Side-chain substitutions in a nanobody against a bacterial cupin domain protein

Target, a bacterial cupin domain protein: MKNLYTPPRPEPIDEFIEVLAGSGRTRVERIISRGQASPEGFWYDQDEHEFVAVLQGAARLRLQAPDEEVVLGPGDHLTIHAHRRHRVEWTSPDEPTIWLAVFYADASD

Starting binder, a 123-residue nanobody (VHH): ELQLVESGGGLVQAGGSLTVSCAASGFTLSTYNNGWSRQAPGKERELVAAISRKGYAYYADTVKGRFTISRDNAKNTLYLQMNSLKPEDTAMYYCAARRSPRFSFSARNYEYWGQGTQVTVSG

Co-folded model of the target and the binder:
Amino acid sequence: MKNLYTPPRPEPIDEFIEVLAGSGRTRVERIISRGQASPEGFWYDQDEHEFVAVLQGAARLRLQAPDEEVVLGPGDHLTIHAHRRHRVEWTSPDEPTIWLAVFYADASD
Amino acid sequence: ELQLVESGGGLVQAGGSLTVSCAASGFTLSTYNNGWSRQAPGKERELVAAISRKGYAYYADTVKGRFTISRDNAKNTLYLQMNSLKPEDTAMYYCAARRSPRFSFSARNYEYWGQGTQVTVSG
């Protein structure tokens, strides 16, 4: 049994991403950020739906169509549907932000 | 079997240009996020350029304006055009690919790697 709150040691300087599970077009990842954000001009545009939750820390996302700012703390989550453009505007530099992300596709896809 | 094979490295004079390429087999490059990392002796691996599945190009500050990443989907090949080369660009250059939908700006998160091609900049 493993614990999502246990960080890698030593803590990486870069954003850390760990694959936890996956089959077919489904993929579960843990992401650990500390101060990383999307570079200027970058927007995610993914073929997969993404359910994302913040388990620890703090983050701010920006989404398009419609334009929306989402502030996330521990326990907060949302589903970002395929092709909805989004970016990470900020993650706290003062503490780790632990994300759980689930990527999935439509059954007919 | 998934393979990434780099080529095109060599010796070049400072100020010169060089293109390295990476042929992929066993998978379609454009369904992955792709990148180029480099590692100089005694240094950590650095992601110098990456291209997302949708064609967004990222460049490290140390190479921005001098390097251009591109992908030829018909040839299933990734390229790195390196201009205005400096001695500090001397390194082993590695092709990398990442299957995760989430684009990454760090070498540590890329999952598949080639064996590398050496670029040496003299002068």

The site on the target combines strands and loops. It includes the stretch from P12 to V19, a strand carrying R27, E29, I31 and S33, and a loop from P39 to E48 with aromatic and acidic side chains. The binder meets it through CDR2 and CDR3. Numbering is sequential along each chain and follows no antibody scheme. All structures and binding effects described here are computed predictions, and none has been measured.

Trial 1 changes F to I at position 105 in CDR3, where the phenylalanine rests against target P39 and F42. With isoleucine in place, the binder is predicted to outperform the starting design, and it becomes the best design so far. I105 has no stable contact of its own, but binder Y56 gains target P39, and binder R102 exchanges target Y44 for I17. Removing the ring may let neighbouring side chains settle more favorably.

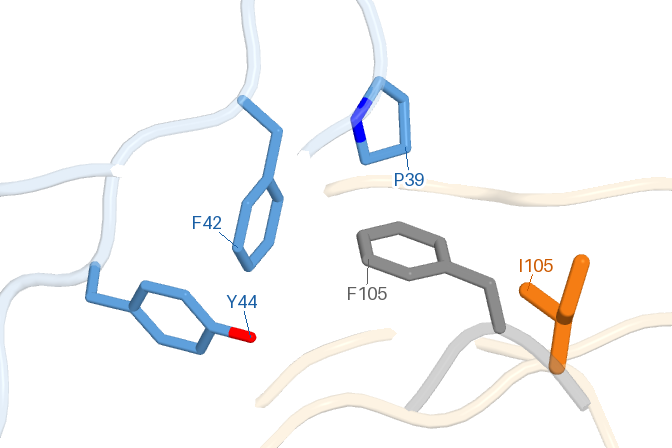
F to I at binder position 105 near target P39, F42 and Y44, with the old side chain gray, the new one orange and target residues blue. Here and below, any dashes link polar atoms that lie close in one sampled model; the text goes by what most predictions agree on, which may be fewer bonds.

Trial 2 changes P to R at position 101, a CDR3 proline lying against target Q46, E48 and F103. Compared with the best design so far, the substitution is predicted to reduce affinity sharply. No reliable bound arrangement emerges. A long, flexible arginine probably cannot replace the compact shape and backbone constraint of proline, even with acidic residues nearby.

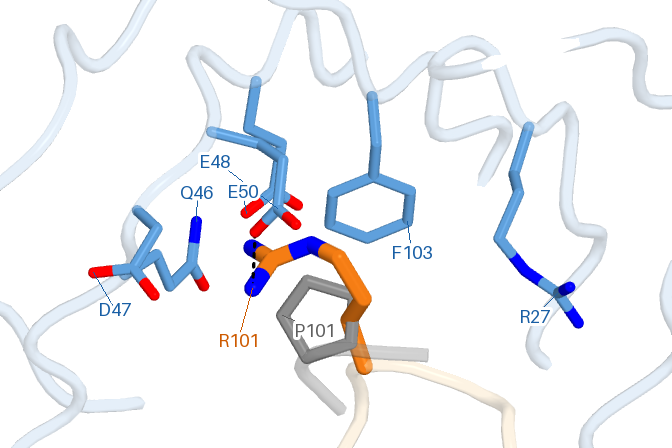
P to R at binder position 101, with target R27, Q46, D47, E48, E50 and F103.

Trial 3 makes another CDR3 change, S to K at position 106, where the serine touches and hydrogen bonds to target D14. The expected outcome for binding is a steep decline. The variant cannot be placed on the target with confidence. Although lysine complements the charge of aspartate, there may be too little room for it.

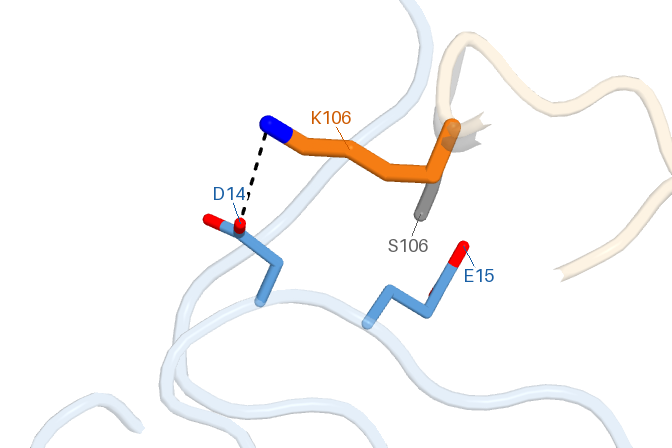
S to K at binder position 106, with target D14 and E15.

Trial 4 changes F to I at position 103 of the binder, whose ring meets target F42. Set against the best design so far, the variant shows far inferior computed binding. Its position on the target is uncertain, so new contacts cannot be assigned. A flat aromatic face plausibly suits target F42 better than a smaller, branched side chain.

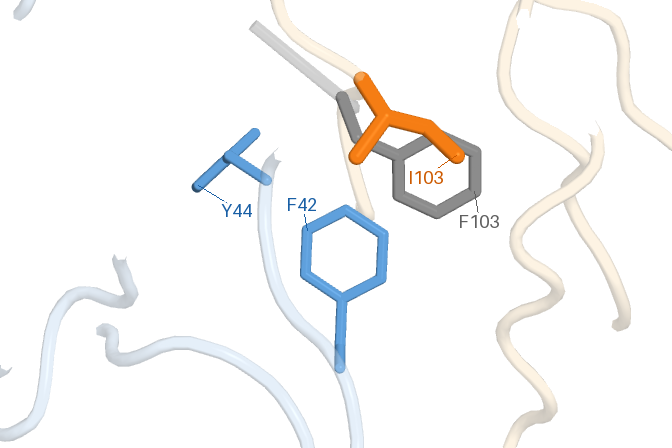
F to I at binder position 103, with target F42 and Y44.

Trial 5 combines S to A at position 106 with R to Y at position 108. The serine hydrogen bonds to target D14, and the arginine lies against target P12 and F16. For this pair, the prediction is improved binding, and both substitutions are carried forward. A106 still touches D14, while Y108 contacts P12, D14 and F16 and hydrogen bonds to the target backbone at D14 and E15. Binder I105 also reaches D14, and binder F103 gains a backbone hydrogen bond with target Y44. Tyrosine's combination of ring and hydroxyl may suit this stretch, but the effects of the two substitutions cannot be separated.

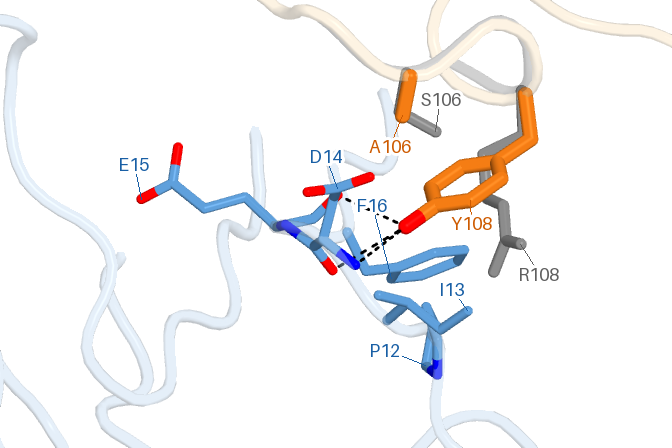
S to A at binder position 106 and R to Y at position 108, with target P12 through F16.

Trial 6 changes I to F at position 105, restoring the original residue where isoleucine now touches target D14. With phenylalanine back, the binder is predicted to underperform the best design so far. The ring only grazes D14, although binder Y58 gains contact with target P39. Isoleucine is thus favored in both backgrounds, perhaps because its shape fits the loop better.

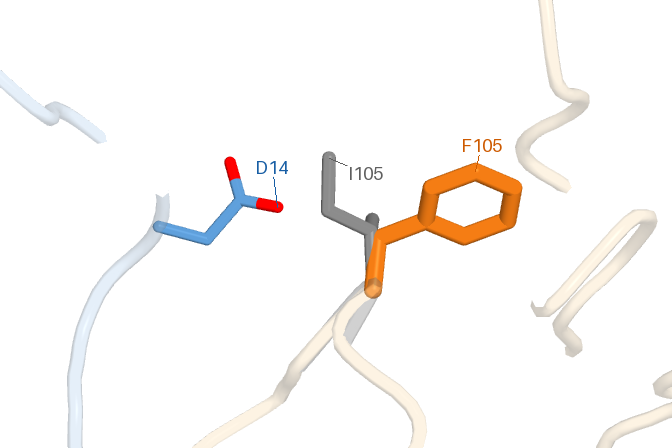
I to F at binder position 105, with target D14.

Trial 7 changes I to G at position 105, removing the side chain that meets target D14. Relative to the best design so far, this is expected to reduce affinity greatly. Glycine makes no lasting target contact and may also loosen the loop. Together with the phenylalanine results, this suggests a preference for a hydrophobic side chain of intermediate size.

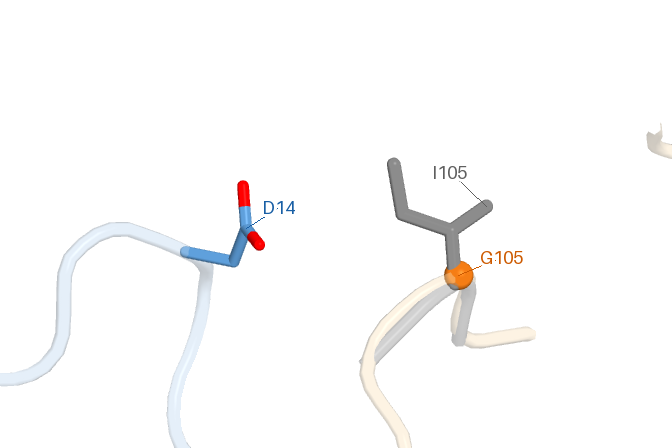
I to G at binder position 105, with target D14.

Trial 8 makes two changes in CDR2: R to H at position 53 and K to R at position 54. R53 forms a salt bridge with target E48, and K54 rests on target D45. The modelled outcome for binding is a decline. H53 hydrogen bonds to the D45 backbone, and R54 forms a salt bridge with D45. In CDR3, R102 gains a salt bridge with target E50, but S100 loses target R27 and E29, and P101 loses E48. The new interactions apparently fail to offset those lost, though neither substitution can be blamed alone.

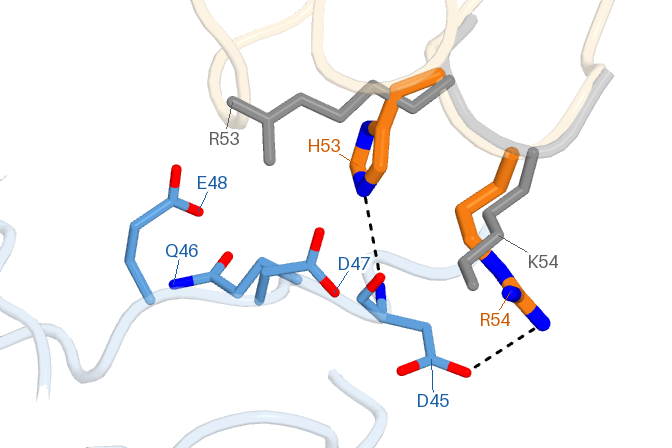
R to H at binder position 53 and K to R at position 54, with target D45 through E48.

Trial 9 changes R to T at position 98. This CDR3 arginine touches target I17 and forms a salt bridge with target E29, while lying close to the positive target R27. Against the best design so far, the variant's predicted binding is superior, and T98 is kept. Threonine only brushes R27, and binder E111 no longer sits near the like-charged E29. Binder S100 and P101 lose packing with target R27 and E48, respectively. Relief of charge repulsion probably outweighs the lost salt bridge and packing.

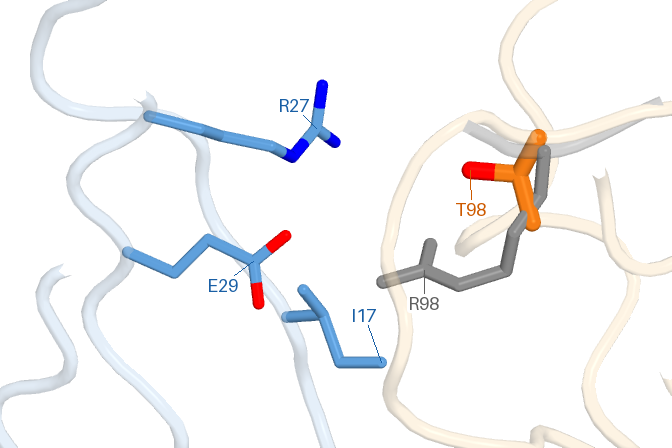
R to T at binder position 98, with target I17, R27 and E29.

Trial 10 changes T to R at position 31, a CDR1 residue with no persistent target contact. The prediction is essentially unchanged binding, and the threonine stays. Arginine also finds no steady partner, so the position seems to lie outside the interface.

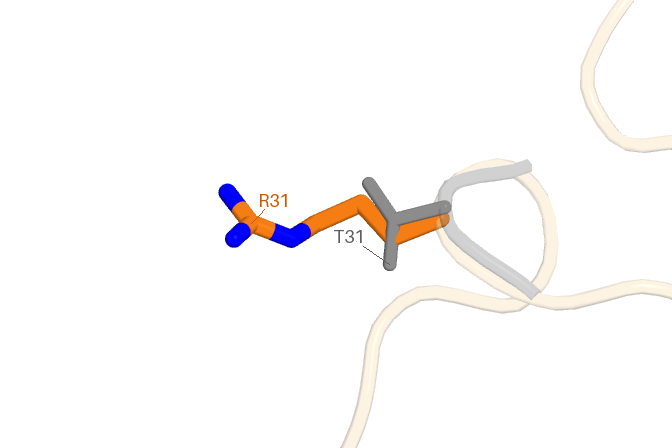
T to R at binder position 31, with no target residue close enough to be drawn.

Trial 11 changes N to R at position 109. This CDR3 asparagine hydrogen bonds to the target backbone at E15 and I17 and nestles against F16 and I17. With arginine in place, the binder is expected to fall far short of the best design so far. No dependable bound structure results. Arginine is probably too long to reproduce the close backbone pairing of the short amide.

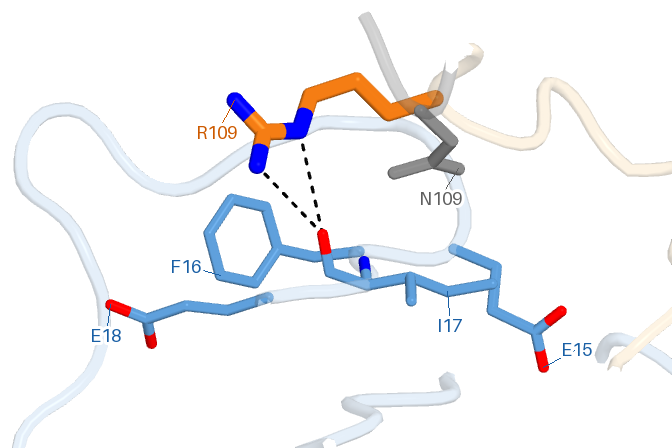
N to R at binder position 109, with target E15, F16, I17 and E18.

Trial 12 changes E to L at position 111, where the CDR3 glutamate forms a salt bridge with target R27. Compared with the best design so far, leucine is predicted to lower affinity. It makes only glancing contact with target V19, which seems a poor exchange for the charge pair.

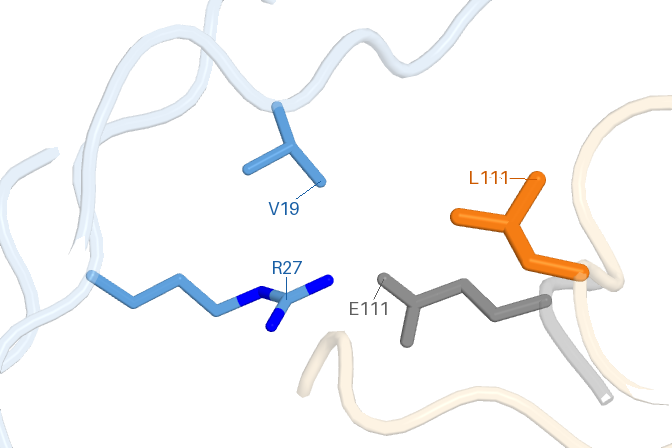
E to L at binder position 111, with target V19 and R27.

Trial 13 alters CDR2 with Y to V at position 56, where the tyrosine spans target P39 and F42. The computed result is a decline in binding. Valine keeps F42 but loses P39, while binder F103 gains packing with target Y44. The shorter side chain likely lacks the reach to cover both residues.

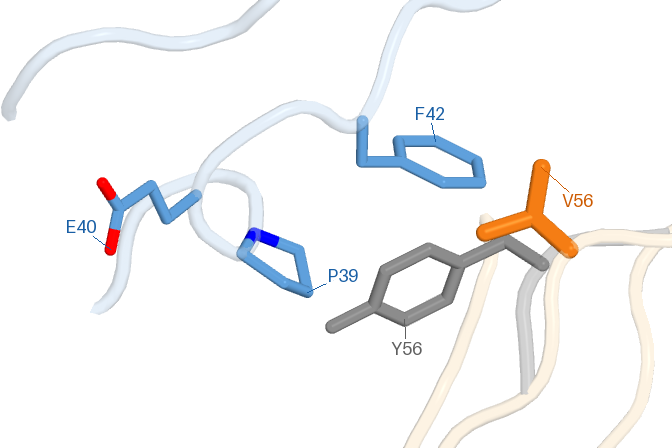
Y to V at binder position 56, with target P39, E40 and F42.

Trial 14 pairs K to G at position 54 with R to L at position 99. The lysine touches target D45, and the arginine sits near the like-charged target R27. Set against the best design so far, the variant is about equal in modelled binding, and neither substitution is kept. G54 has no stable contact, and L99 scarcely reaches R27. Both positions may be tolerant, or lost packing may cancel reduced repulsion.

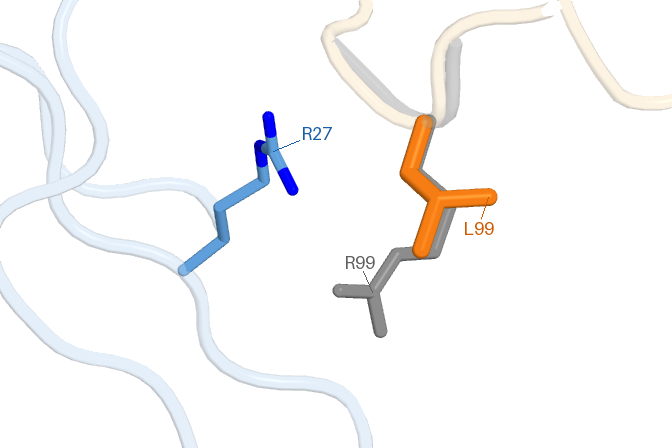
R to L at binder position 99, with target R27.

Trial 15 changes N to Y at position 109, replacing the amide that bonds to the target backbone at E15 and I17. Here the prediction is greatly weakened binding relative to the best design so far. Tyrosine touches I17 but makes neither hydrogen bond, and binder I105 loses target D14. Added bulk appears unable to compensate for the backbone pairing.

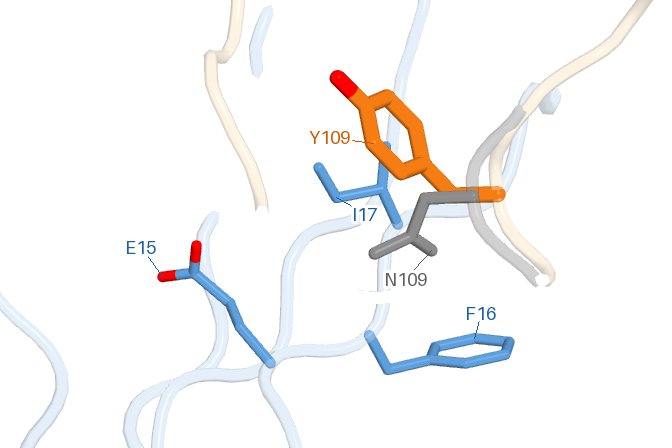
N to Y at binder position 109, with target E15, F16 and I17.

Trial 16 changes N to L at position 109, putting a nonpolar side chain where asparagine meets target E15, F16 and I17. With leucine in place, the binder is predicted to underperform the best design so far by a wide margin. Its bound position is unresolved. Because leucine is close to asparagine in size, the missing polar amide is the likely cause.

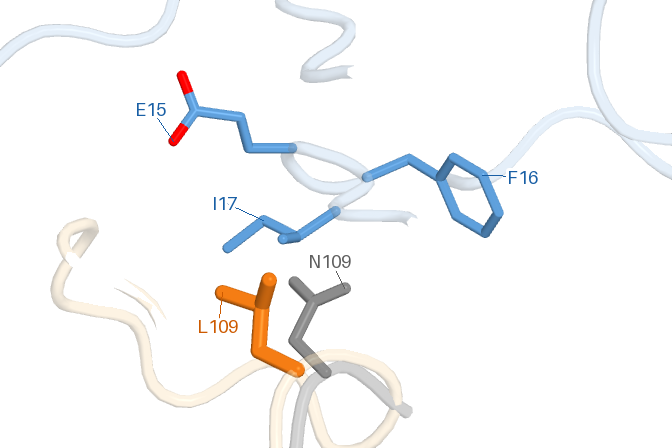
N to L at binder position 109, overlaid on the earlier design's pose, with target E15, F16 and I17.

Trial 17 changes N to S at position 109, placing a hydroxyl where the amide bonds to target E15 and I17. Compared with the best design so far, serine is expected to reduce affinity severely. It keeps the E15 backbone bond and touches I17, but loses the I17 bond and the F16 contact, and binder Y108 loses its own bond to E15. Polarity alone seems insufficient without the reach and paired donor and acceptor of the amide.

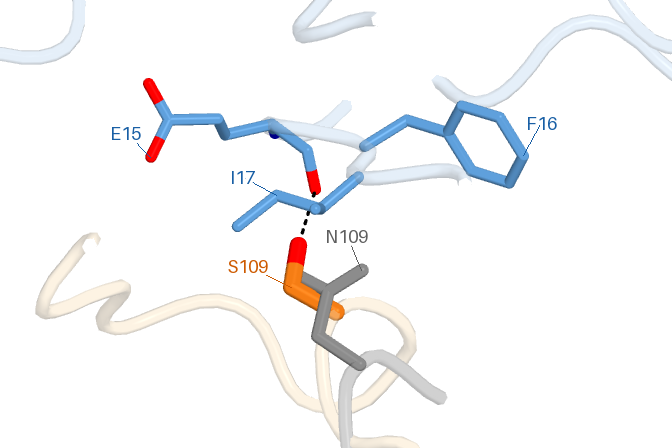
N to S at binder position 109, with target E15, F16 and I17.

The best design overall comes from trial 9 and is predicted to bind far better than the start. It carries R to T at position 98, F to I at position 105, S to A at position 106 and R to Y at position 108.

Final binder: ELQLVESGGGLVQAGGSLTVSCAASGFTLSTYNNGWSRQAPGKERELVAAISRKGYAYYADTVKGRFTISRDNAKNTLYLQMNSLKPEDTAMYYCAATRSPRFSIAAYNYEYWGQGTQVTVSG

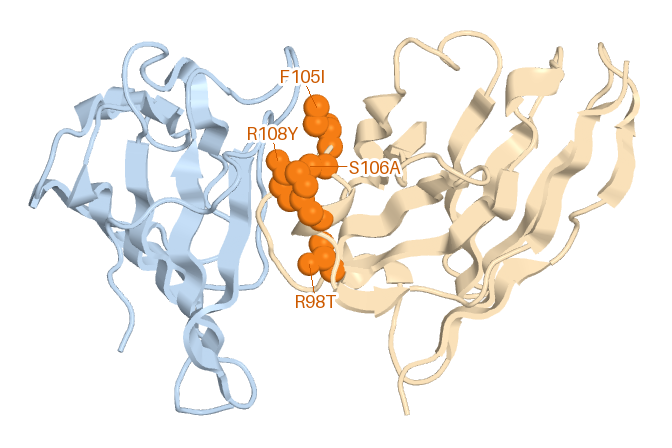
The whole final complex, with the target pale blue, the binder pale orange and side chains that differ from the start as orange spheres.

The predictions favor a binder whose CDR3 fits closely along target P12 to I17. Asparagine at binder position 109 pairs with that backbone, and tyrosine at 108, tested together with a small alanine at 106, adds packing and further backbone bonds. Position 105 does best with a medium-sized, branched isoleucine. On the target's P39 to E48 loop, the predictions favor aromatic residues at binder positions 56 and 103 against F42, and proline at 101. They also favor keeping binder E111 opposite target R27 and, less certainly, binder R53 opposite target E48, with a small neutral residue at 98.

The predicted liabilities in the binder are arginine at 98 or 101, lysine at 106, glycine or phenylalanine at 105, smaller aliphatic residues at 56 or 103, loss of the acid at 111, and every tested replacement of N109. Although the site is rich in acidic residues, the predictions reward shape and backbone hydrogen bonding over added positive charge.